# Fifteen-Residue Chemistry at a Helical Interface: A Minibinder for a TetR Family RegulatorThe target is the TetR family transcriptional regulator C-terminal domain-containing protein from Solirubrobacterales bacterium.

Target sequence: MSTQHKPRPPETPRRRPGRPPGADPRRPERREAILDGACRAILERGFPATRIADVAAAAGVSTGTVHYYFATKDDVLVAALKWASNRLLARVEEAADAPATRRLAQLLALSVPSPGENRDEYVLWIELWLRVLHQPDLLPDCEAISRRWREIFFTIVREGAERGEFAPVREPEEVADRLVALVDGLGFETVLGYRWTSPERMHERLIAFASEQLRVPVSSLALGR

Starting binder, a minibinder: MSKKAKKRKAQALKNLKIAGKYLLPVIIDMIKSGFDLGDVPLVFEFEDARSSYARAKRRFEEA

The two are predicted to dock like this:
Amino acid sequence: MSTQHKPRPPETPRRRPGRPPGADPRRPERREAILDGACRAILERGFPATRIADVAAAAGVSTGTVHYYFATKDDVLVAALKWASNRLLARVEEAADAPATRRLAQLLALSVPSPGENRDEYVLWIELWLRVLHQPDLLPDCEAISRRWREIFFTIVREGAERGEFAPVREPEEVADRLVALVDGLGFETVLGYRWTSPERMHERLIAFASEQLRVPVSSLALGR
Amino acid sequence: MSKKAKKRKAQALKNLKIAGKYLLPVIIDMIKSGFDLGDVPLVFEFEDARSSYARAKRRFEEA
Repeated sequence: MSTQHKPRPPETPRRRPGRPPGADPRRPERREAILDGACRAILERGFPATRIADVAAAAGVSTGTVHYYFATKDDVLVAALKWASNRLLARVEEAADAPATRRLAQLLALSVPSPGENRDEYVLWIELWLRVLHQPDLLPDCEAISRRWREIFFTIVREGAERGEFAPVREPEEVADRLVALVDGLGFETVLGYRWTSPERMHERLIAFASEQLRVPVSSLALGR
Repeated sequence: MSKKAKKRKAQALKNLKIAGKYLLPVIIDMIKSGFDLGDVPLVFEFEDARSSYARAKRRFEEA
């Protein structure tokens, strides 16, 4: 990908039937450009200082175009985080045929706020968490995004246990819940930059915890296989 | 109702109309797809549009 400064999402394998080119006022690439611009604006300015005009400028569209999709900047924040999370999680879902140990190793690595998209997604989580404290009607959206992460952890743990790859020390759902809680807590400290943690140290702690909970060697969960 | 309260209600109604205008074509697309849950981008768009509408409706009712 030597010709691009930022990754472009792969073209979806399926087009929506019946949409003529150029006639669709709700083209998927326009919404995606708005959400990409929203992520950049929020990450640069912080959510409270971000206005719809800043999102529009970052996306190269009018404010009217942004308002076609989103009534408020709360709506933009929720959609931007969903979009960022889905981009990360799609990479794990593409490997659904791999052994559960490999899928978990990939998911643990994606859960670490390494520089780039992973850290960006975590920063959007912090913005949404703070916003929910002041706007509790956003909680269902926050929970829905968290549930998507939790369900992937649960699915991998459950399938690995069913296939004999894991020997969980407790119910698979409880192991998944604890993994997600640990990701949230360690990720928060790591994004803030506490001196006793780093992306690498967080990753090691996640692997060690998962190894203990699932009774697998630490080496089976390391990136690089 | 005070001037400030009337302005908040009017803005909430405007937001609800925006959310509704966006939700409708997304519903039509879901119907056209036969509610294909495998069309992941469409399903995510529908979830977003529906949730945004529900929140706008609640904010209007409370304004």

The structures and binding effects described here are all computed, not measured, and experiments could show something different.

Round 1. The substitutions are p.Pro25Val + p.Asp39Asn + p.Arg58Lys. Pro25, in the binder's first helix, makes a backbone hydrogen bond to the target's Arg26. Asp39, in the loop between the helices, has no steady target contact, and Arg58, in the second helix, only grazes the target's Asp137. In silico, the triple substitution should raise affinity for the target, so all three changes are carried into the working design. Val25 now packs against the target's Arg27, Asn39 still touches nothing steadily, and Lys58 keeps the light contact with Asp137. Elsewhere, the binder's Arg59 gains a hydrogen bond to the target's Gln135. The nonpolar contact from Val25 may help, but the three changes arrive together and none can be credited alone.

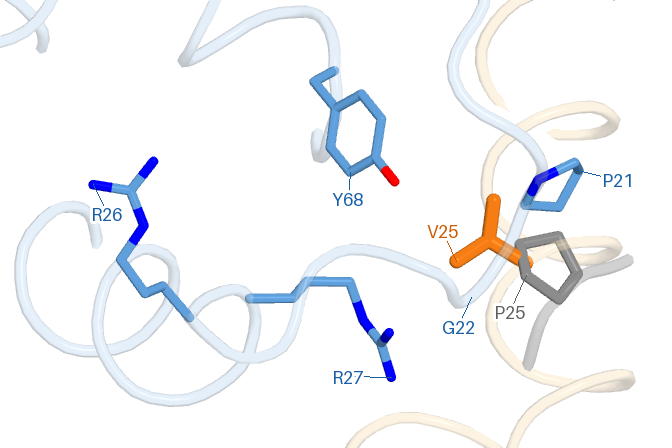
Close-up of p.Pro25Val, with the old side chain in gray, the new one in orange and the target's Pro21, Gly22, Arg26, Arg27 and Tyr68 in blue. Each close-up shows one of several predicted models, with close polar atoms joined by dashes; some don't hold up in repeat predictions, and the text doesn't count them.

Round 2. The substitutions are p.Glu45Asp + p.Asp48Ser + p.Arg59Lys, all in the second helix. In the working design, Glu45 forms a salt bridge with the target's Arg27 and packs against Arg31; Asp48 forms salt bridges with Arg31 and Lys82; Arg59 pairs with Asp74 and Asp137 and hydrogen-bonds to Gln135. Entry for this variant of the binder. Predicted verdict: severely impaired binder. The working design is unchanged. The binder shifts in its modelled pose. Asp45 now pairs with Arg31, Ser48 keeps only a hydrogen bond to Lys82, and Lys59 merely brushes Gln135. New contacts appear, including a salt bridge from Lys58 to Asp137, while Asn15 loses its packing on Thr72. A likely reason is the net loss of charge pairing, since serine is neutral and cannot replace aspartate's salt bridges.

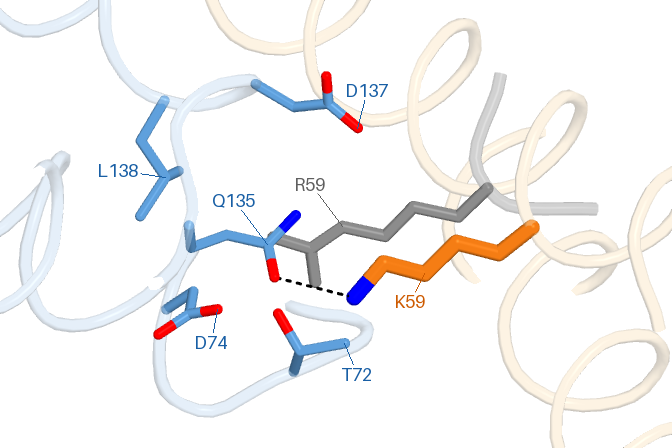
Close-up of p.Arg59Lys, with the target's Thr72, Asp74, Gln135, Asp137 and Leu138.

Round 3. The substitutions are p.Asn15His + p.Val25Leu + p.Arg55Asp. Asn15, in the first helix, packs against the target's Ala71 and Thr72. Val25, in the same helix, rests on Arg27. Arg55, in the second helix, forms salt bridges with Asp75 and Asp141 and also packs against Asp137 and Leu138. Effect on affinity, as predicted: strongly detrimental. The working design stands. The model finds no dependable placement for this variant, so its new contacts cannot be read. The charge reversal at position 55 is a plausible cause, because an aspartate there would face acidic target residues, though the other two changes may also contribute.

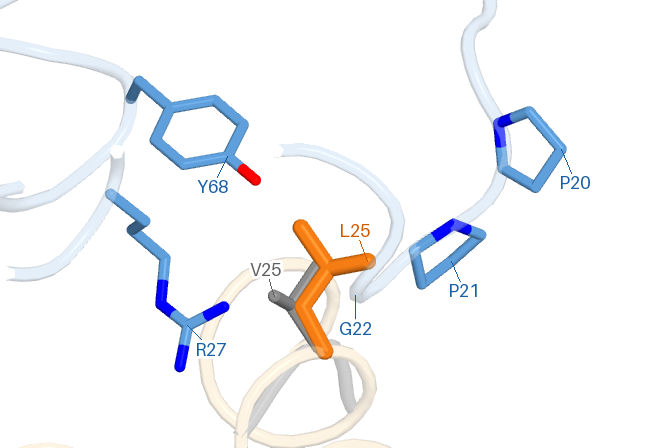
Close-up of p.Val25Leu, laid onto the earlier design's pose, with the target's Pro20, Pro21, Gly22, Arg27 and Tyr68.

Round 4. The substitutions are p.Ile18Gln + p.Leu42Phe + p.Lys58Gln. Ile18, in the first helix, packs against the target's Ala71. Leu42 and Lys58, both in the second helix, make only glancing contacts, with Arg27 and Asp137 respectively. The model says this combination greatly weakens the interface with the target, and the working design is kept. Yet the modelled contacts look no poorer: the Gln18 side chain hydrogen-bonds to the backbone of the target's His67 and still packs against Ala71, Phe42 packs against Pro28, and Gln58 retains its light touch on Asp137. Tyr22, Asp29 and Asp48 of the binder also pick up packing, on Tyr68, Arg27 and Arg31. These contacts do not explain the large predicted loss.

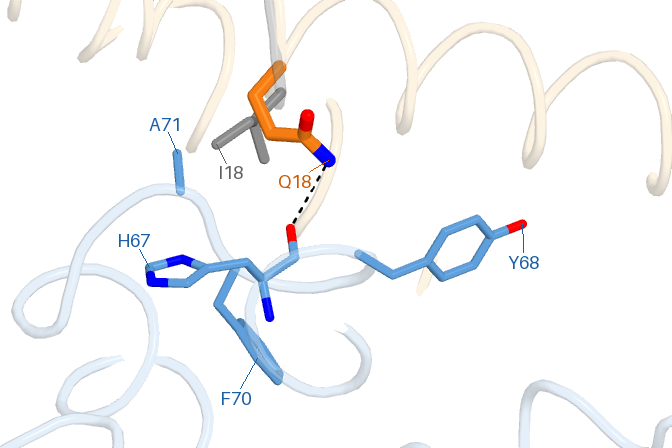
Close-up of p.Ile18Gln, with the target's His67, Tyr68, Phe70 and Ala71.

Round 5. The substitutions are p.Asn15Val + p.Tyr22Phe + p.Arg55Lys. Asn15 packs against the target's Ala71 and Thr72. Tyr22, also in the first helix, hydrogen-bonds to Arg31 and packs against Tyr69. Arg55 holds its salt bridges to Asp75 and Asp141 and its packing on Asp137 and Leu138. In terms of predicted binding, the variant is a long step backward from the working design, which remains in place. No reliable pose emerges, so the fate of each contact is unknown. Phenylalanine keeps the aromatic ring but lacks the hydroxyl group, so losing the hydrogen bond to Arg31 may matter. Lysine keeps the positive charge at position 55, which hints that charge alone may not suffice there, but the bundle does not isolate either effect.

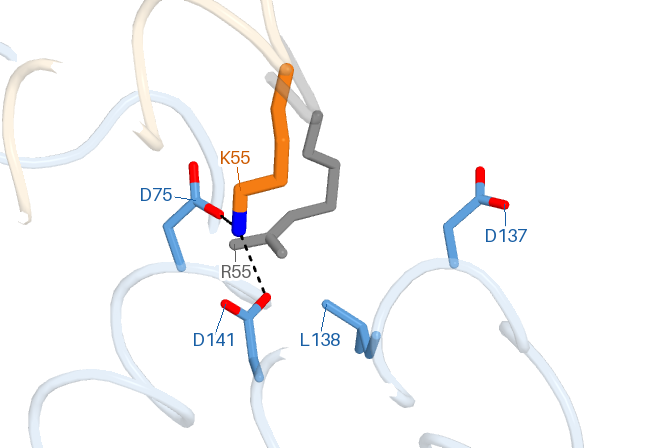
Close-up of p.Arg55Lys, with the target's Asp75, Asp137, Leu138 and Asp141.

Round 6. The substitutions are p.Val25Ala + p.Arg55Leu + p.Lys58Gln. Val25 packs against the target's Arg27, Arg55 anchors the second helix to Asp75 and Asp141, and Lys58 lightly touches Asp137. In silico, these changes together should lower affinity for the target by a wide margin, so none is kept. The variant has no trustworthy modelled pose. The likeliest reason is that leucine, being uncharged, cannot form the salt bridges of Arg55, while glutamine removes a second positive charge close to the same acidic surface.

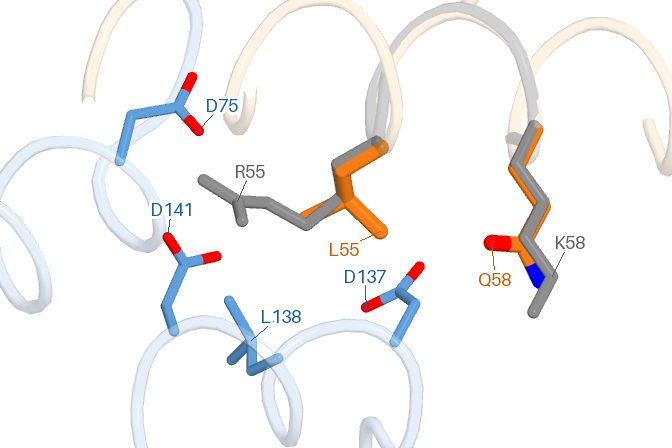
Close-up of p.Arg55Leu + p.Lys58Gln, laid onto the earlier design's pose, with the target's Asp75, Asp137, Leu138 and Asp141.

Round 7. The substitutions are p.Phe44Ile + p.Ser52Ala + p.Ala54Lys, all in the second helix. Phe44 packs against the target's Asn86 and Arg148, Ser52 barely reaches Asp75, and Ala54 has no steady target contact. Entry for this variant of the binder. Predicted verdict: improved binder. All three changes join the working design. Ile44 now packs against Lys82, Ala52 still only brushes Asp75, and Lys54 remains without a steady contact. Tyr22 gains packing on Tyr68, and the binder's Glu47 gains a salt bridge with Lys82. That pairing of opposite charges may help, but the gain cannot be assigned to one substitution.

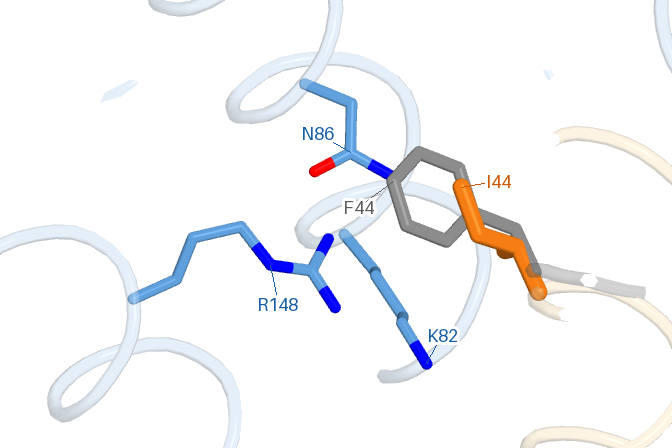
Close-up of p.Phe44Ile, with the target's Lys82, Asn86 and Arg148.

Round 8. The substitutions are p.Lys21Glu + p.Asp29Gly + p.Leu42Arg. Asp29, in the first helix, forms a salt bridge with the target's Arg27. Lys21, in the same helix, and Leu42, in the second, have no steady target contact. Effect on affinity, as predicted: heavily detrimental. The working design does not change. Gly29 makes no steady contact, and neither do Glu21 and Arg42. Glycine has no side chain to pair with an arginine, so the lost salt bridge is the most visible explanation, although the other two changes could add to the harm.

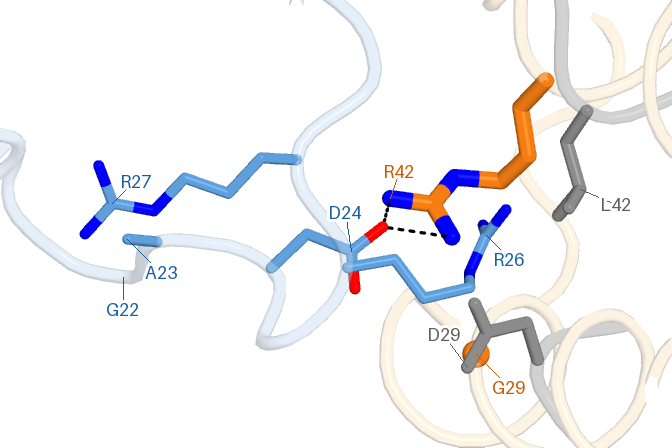
Close-up of p.Asp29Gly + p.Leu42Arg, with the target's Gly22, Ala23, Asp24, Arg26 and Arg27.

Round 9. The substitutions are p.Leu24His + p.Ile28Ala + p.Glu47Phe. Leu24 and Ile28, both in the first helix, have no steady target contact. Glu47, in the second helix, forms salt bridges with the target's Lys82 and Arg148. The model says the combination leaves the interface with the target about as strong as before; with no predicted gain, the working design is retained. None of the three new side chains makes a steady target contact. Phenylalanine cannot replace the lost salt bridges, so Glu47 may contribute little, unless another change in the bundle offsets its loss.

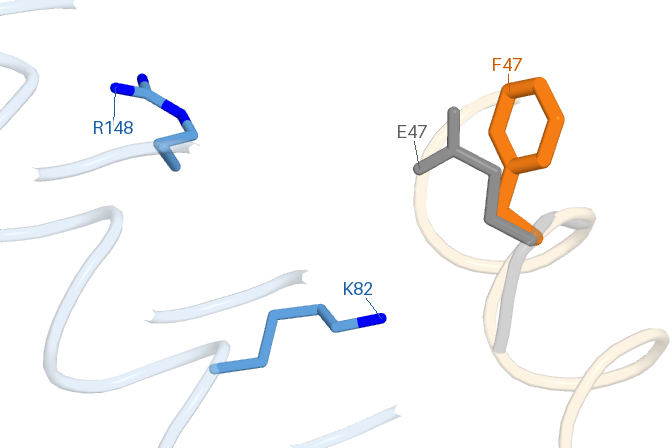
Close-up of p.Glu47Phe, with the target's Lys82 and Arg148.

Round 10. The substitutions are p.Asn15Tyr + p.Tyr22Trp + p.Arg55Glu. Asn15 packs against the target's Ala71 and Thr72. Tyr22 hydrogen-bonds to Arg31 and packs against Tyr68 and Tyr69. Arg55 supplies the salt bridges to Asp75 and Asp141 and packs against Asp137 and Leu138. In terms of predicted binding, this is a marked step backward from the working design, which carries on unaltered. The model offers no dependable pose. As with aspartate, glutamate at position 55 would set a negative charge against acidic target residues, a probable but not isolated cause.

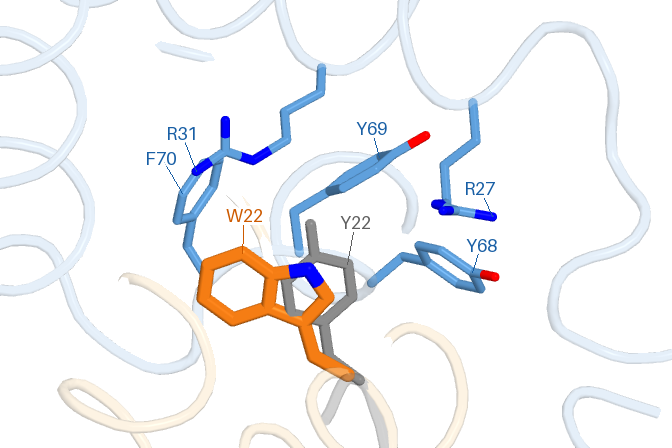
Close-up of p.Tyr22Trp, laid onto the earlier design's pose, with the target's Arg27, Arg31, Tyr68, Tyr69 and Phe70.

Round 11. The substitutions are p.Ile27Thr + p.Arg50Gln + p.Glu61Lys. Ile27 lies in the first helix, Arg50 and Glu61 in the second, and none has a steady target contact. In silico, the trio should raise affinity for the target, and all three changes enter the working design. Thr27, Gln50 and Lys61 make no steady contact either, so the interface does not explain the gain. An indirect effect, through the binder's own fold or overall charge, is possible but not shown.

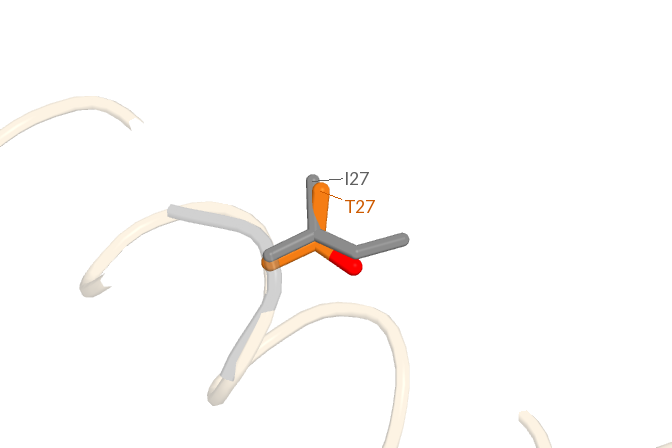
Close-up of p.Ile27Thr, where no target residue is close enough to be drawn.

Round 12. The substitutions are p.Tyr22Arg + p.Leu42Ile + p.Arg55Trp. Tyr22 has its hydrogen bond to the target's Arg31 and its packing on Tyr68 and Tyr69. Leu42 just grazes Arg26, and Arg55 keeps its salt bridges to Asp75 and Asp141. Entry for this variant of the binder. Predicted verdict: badly impaired binder. The working design holds. No pose can be trusted here. Tryptophan is large but uncharged, so it cannot replace the salt bridges of Arg55, and Arg22 would bring a positive charge towards the target's Arg31; either could be responsible.

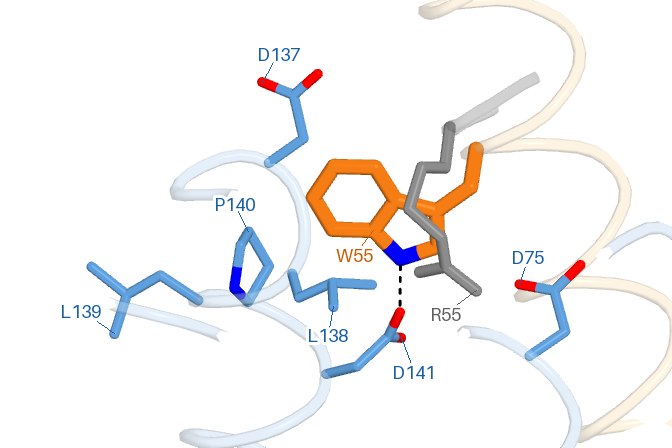
Close-up of p.Arg55Trp, with the target's Asp75, Asp137, Leu138, Leu139, Pro140 and Asp141.

Round 13. The substitutions are p.Glu45Phe + p.Asp48Gly + p.Ser51Met, all in the second helix. Glu45 forms a salt bridge with the target's Arg26 and packs against Arg31, Asp48 pairs with Arg31 and Lys82, and Ser51 hydrogen-bonds to Asp141. Effect on affinity, as predicted: severely detrimental. The working design is left as it was. The pose shifts. Phe45 packs against Arg31, Ile34, Leu35, Tyr69 and Phe70, and Met51 against Pro140, Asp141 and Ala144, while Gly48 hardly meets Lys82. Asp29 gains a salt bridge with Arg31 and Val40 packs against Trp83 and Asn86, but Asn15 loses its packing on Ala71 and Thr72, and Tyr22 its hydrogen bond to Arg31. The added nonpolar contact apparently does not repay the lost charge pairs and hydrogen bonds.

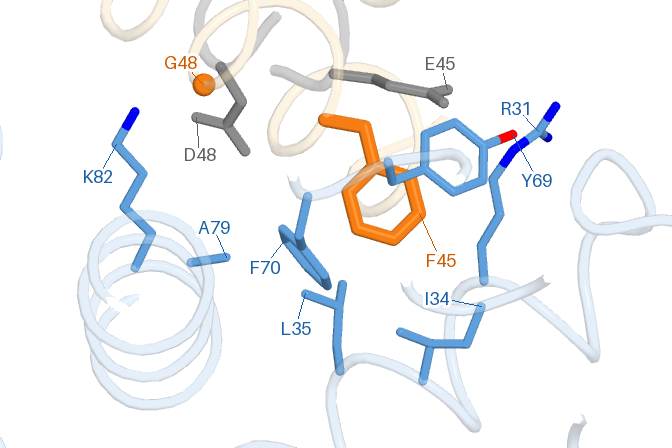
Close-up of p.Glu45Phe + p.Asp48Gly, with the target's Arg31, Ile34, Leu35, Tyr69, Phe70, Ala79 and Lys82.

Round 14. The substitutions are p.Tyr22Trp + p.Glu47Trp + p.Asp48Tyr. Tyr22 hydrogen-bonds to the target's Arg31 and packs against Tyr68 and Tyr69. Glu47 forms salt bridges with Lys82 and Arg148, and Asp48 with Arg31 and Lys82. The model says this set drastically weakens the interface with the target, so the working design persists. It gives no reliable pose for the variant. Replacing two acidic side chains with uncharged aromatic ones leaves basic target residues without partners, which probably contributes.

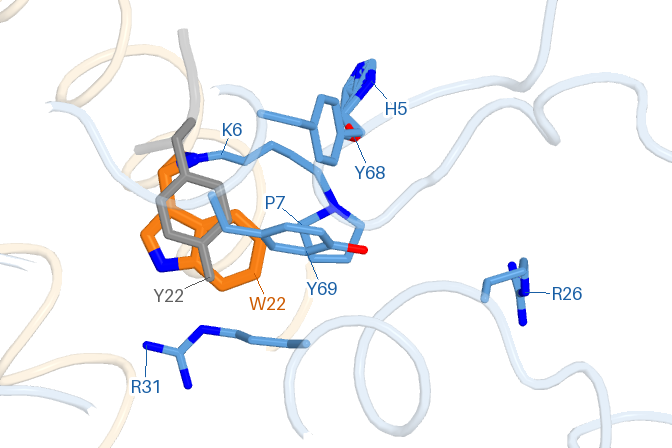
Close-up of p.Tyr22Trp, with the target's His5, Lys6, Pro7, Arg26, Arg31, Tyr68 and Tyr69.

Round 15. The substitutions are p.Ala19Glu + p.Val25Glu + p.Ala52His. Ala19, in the first helix, scarcely touches the target's Ala71; Val25 packs against Arg26; Ala52, in the second helix, scarcely touches Asp75. In terms of predicted binding, the variant falls far short of the working design, which is not replaced. No dependable pose is available. Glu25 might be expected to attract the nearby Arg26, so simple charge pairing does not account for the result, and the cause stays open.

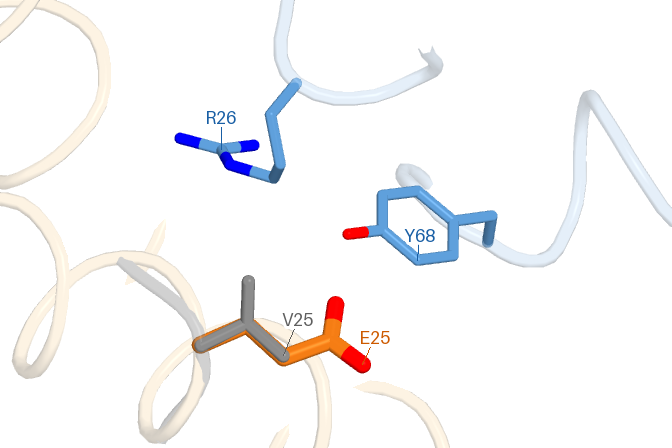
Close-up of p.Val25Glu, laid onto the earlier design's pose, with the target's Arg26 and Tyr68.

The best design overall is the working design reached in round 11. It carries the substitutions from rounds 1, 7 and 11, and is predicted to bind far better than the starting binder.

Final design: MSKKAKKRKAQALKNLKIAGKYLLVVTIDMIKSGFDLGNVPLVIEFEDAQSAYKRAKKRFKEA

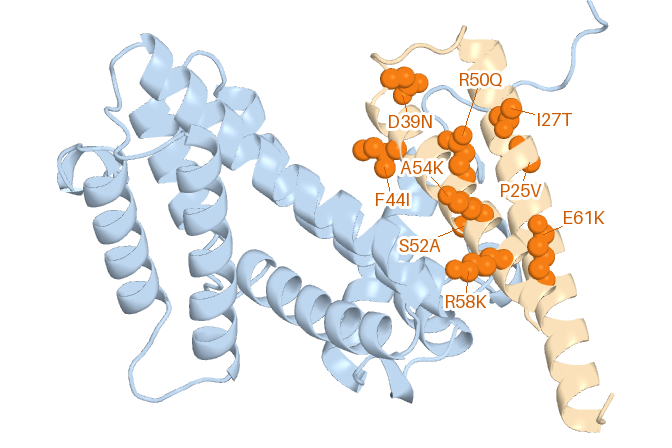
The whole final complex, with the target in pale blue, the binder in pale orange and the side chains that differ from the start as orange spheres.

What this target appears to want is a binder whose charges complement its own. The predictions favor acidic side chains facing the target's basic residues: Asp29 and Glu45 near Arg26, and Asp48 between Arg31 and Lys82. At the other end of the second helix they favor arginine, with Arg55 meeting Asp75 and Asp141, and Arg59 meeting Asp74 and Asp137. Every replacement tried at these five positions accompanies a large predicted loss, including the conservative lysine at 55 and 59, though always alongside other changes.

Between these charged groups, the predictions favor keeping Tyr22, which combines an aromatic ring with a hydrogen bond to Arg31, and the small or nonpolar contacts of Asn15 and Ile18 near Ala71. Ser51, which hydrogen-bonds to Asp141, is also best left alone. Valine is the favored choice at 25, and isoleucine is accepted at 44. Glu47 seems more tolerant, since phenylalanine is roughly neutral there, although tryptophan appears in a failing bundle. Positions without steady contacts, such as 27, 39, 50, 54 and 61, accept polar or charged residues within improving sets. The changes to avoid are acidic residues at 55, neutral ones at 48, and trading charge pairs for greasy bulk; because substitutions were tested in groups, each of these lessons remains an inference until tested singly.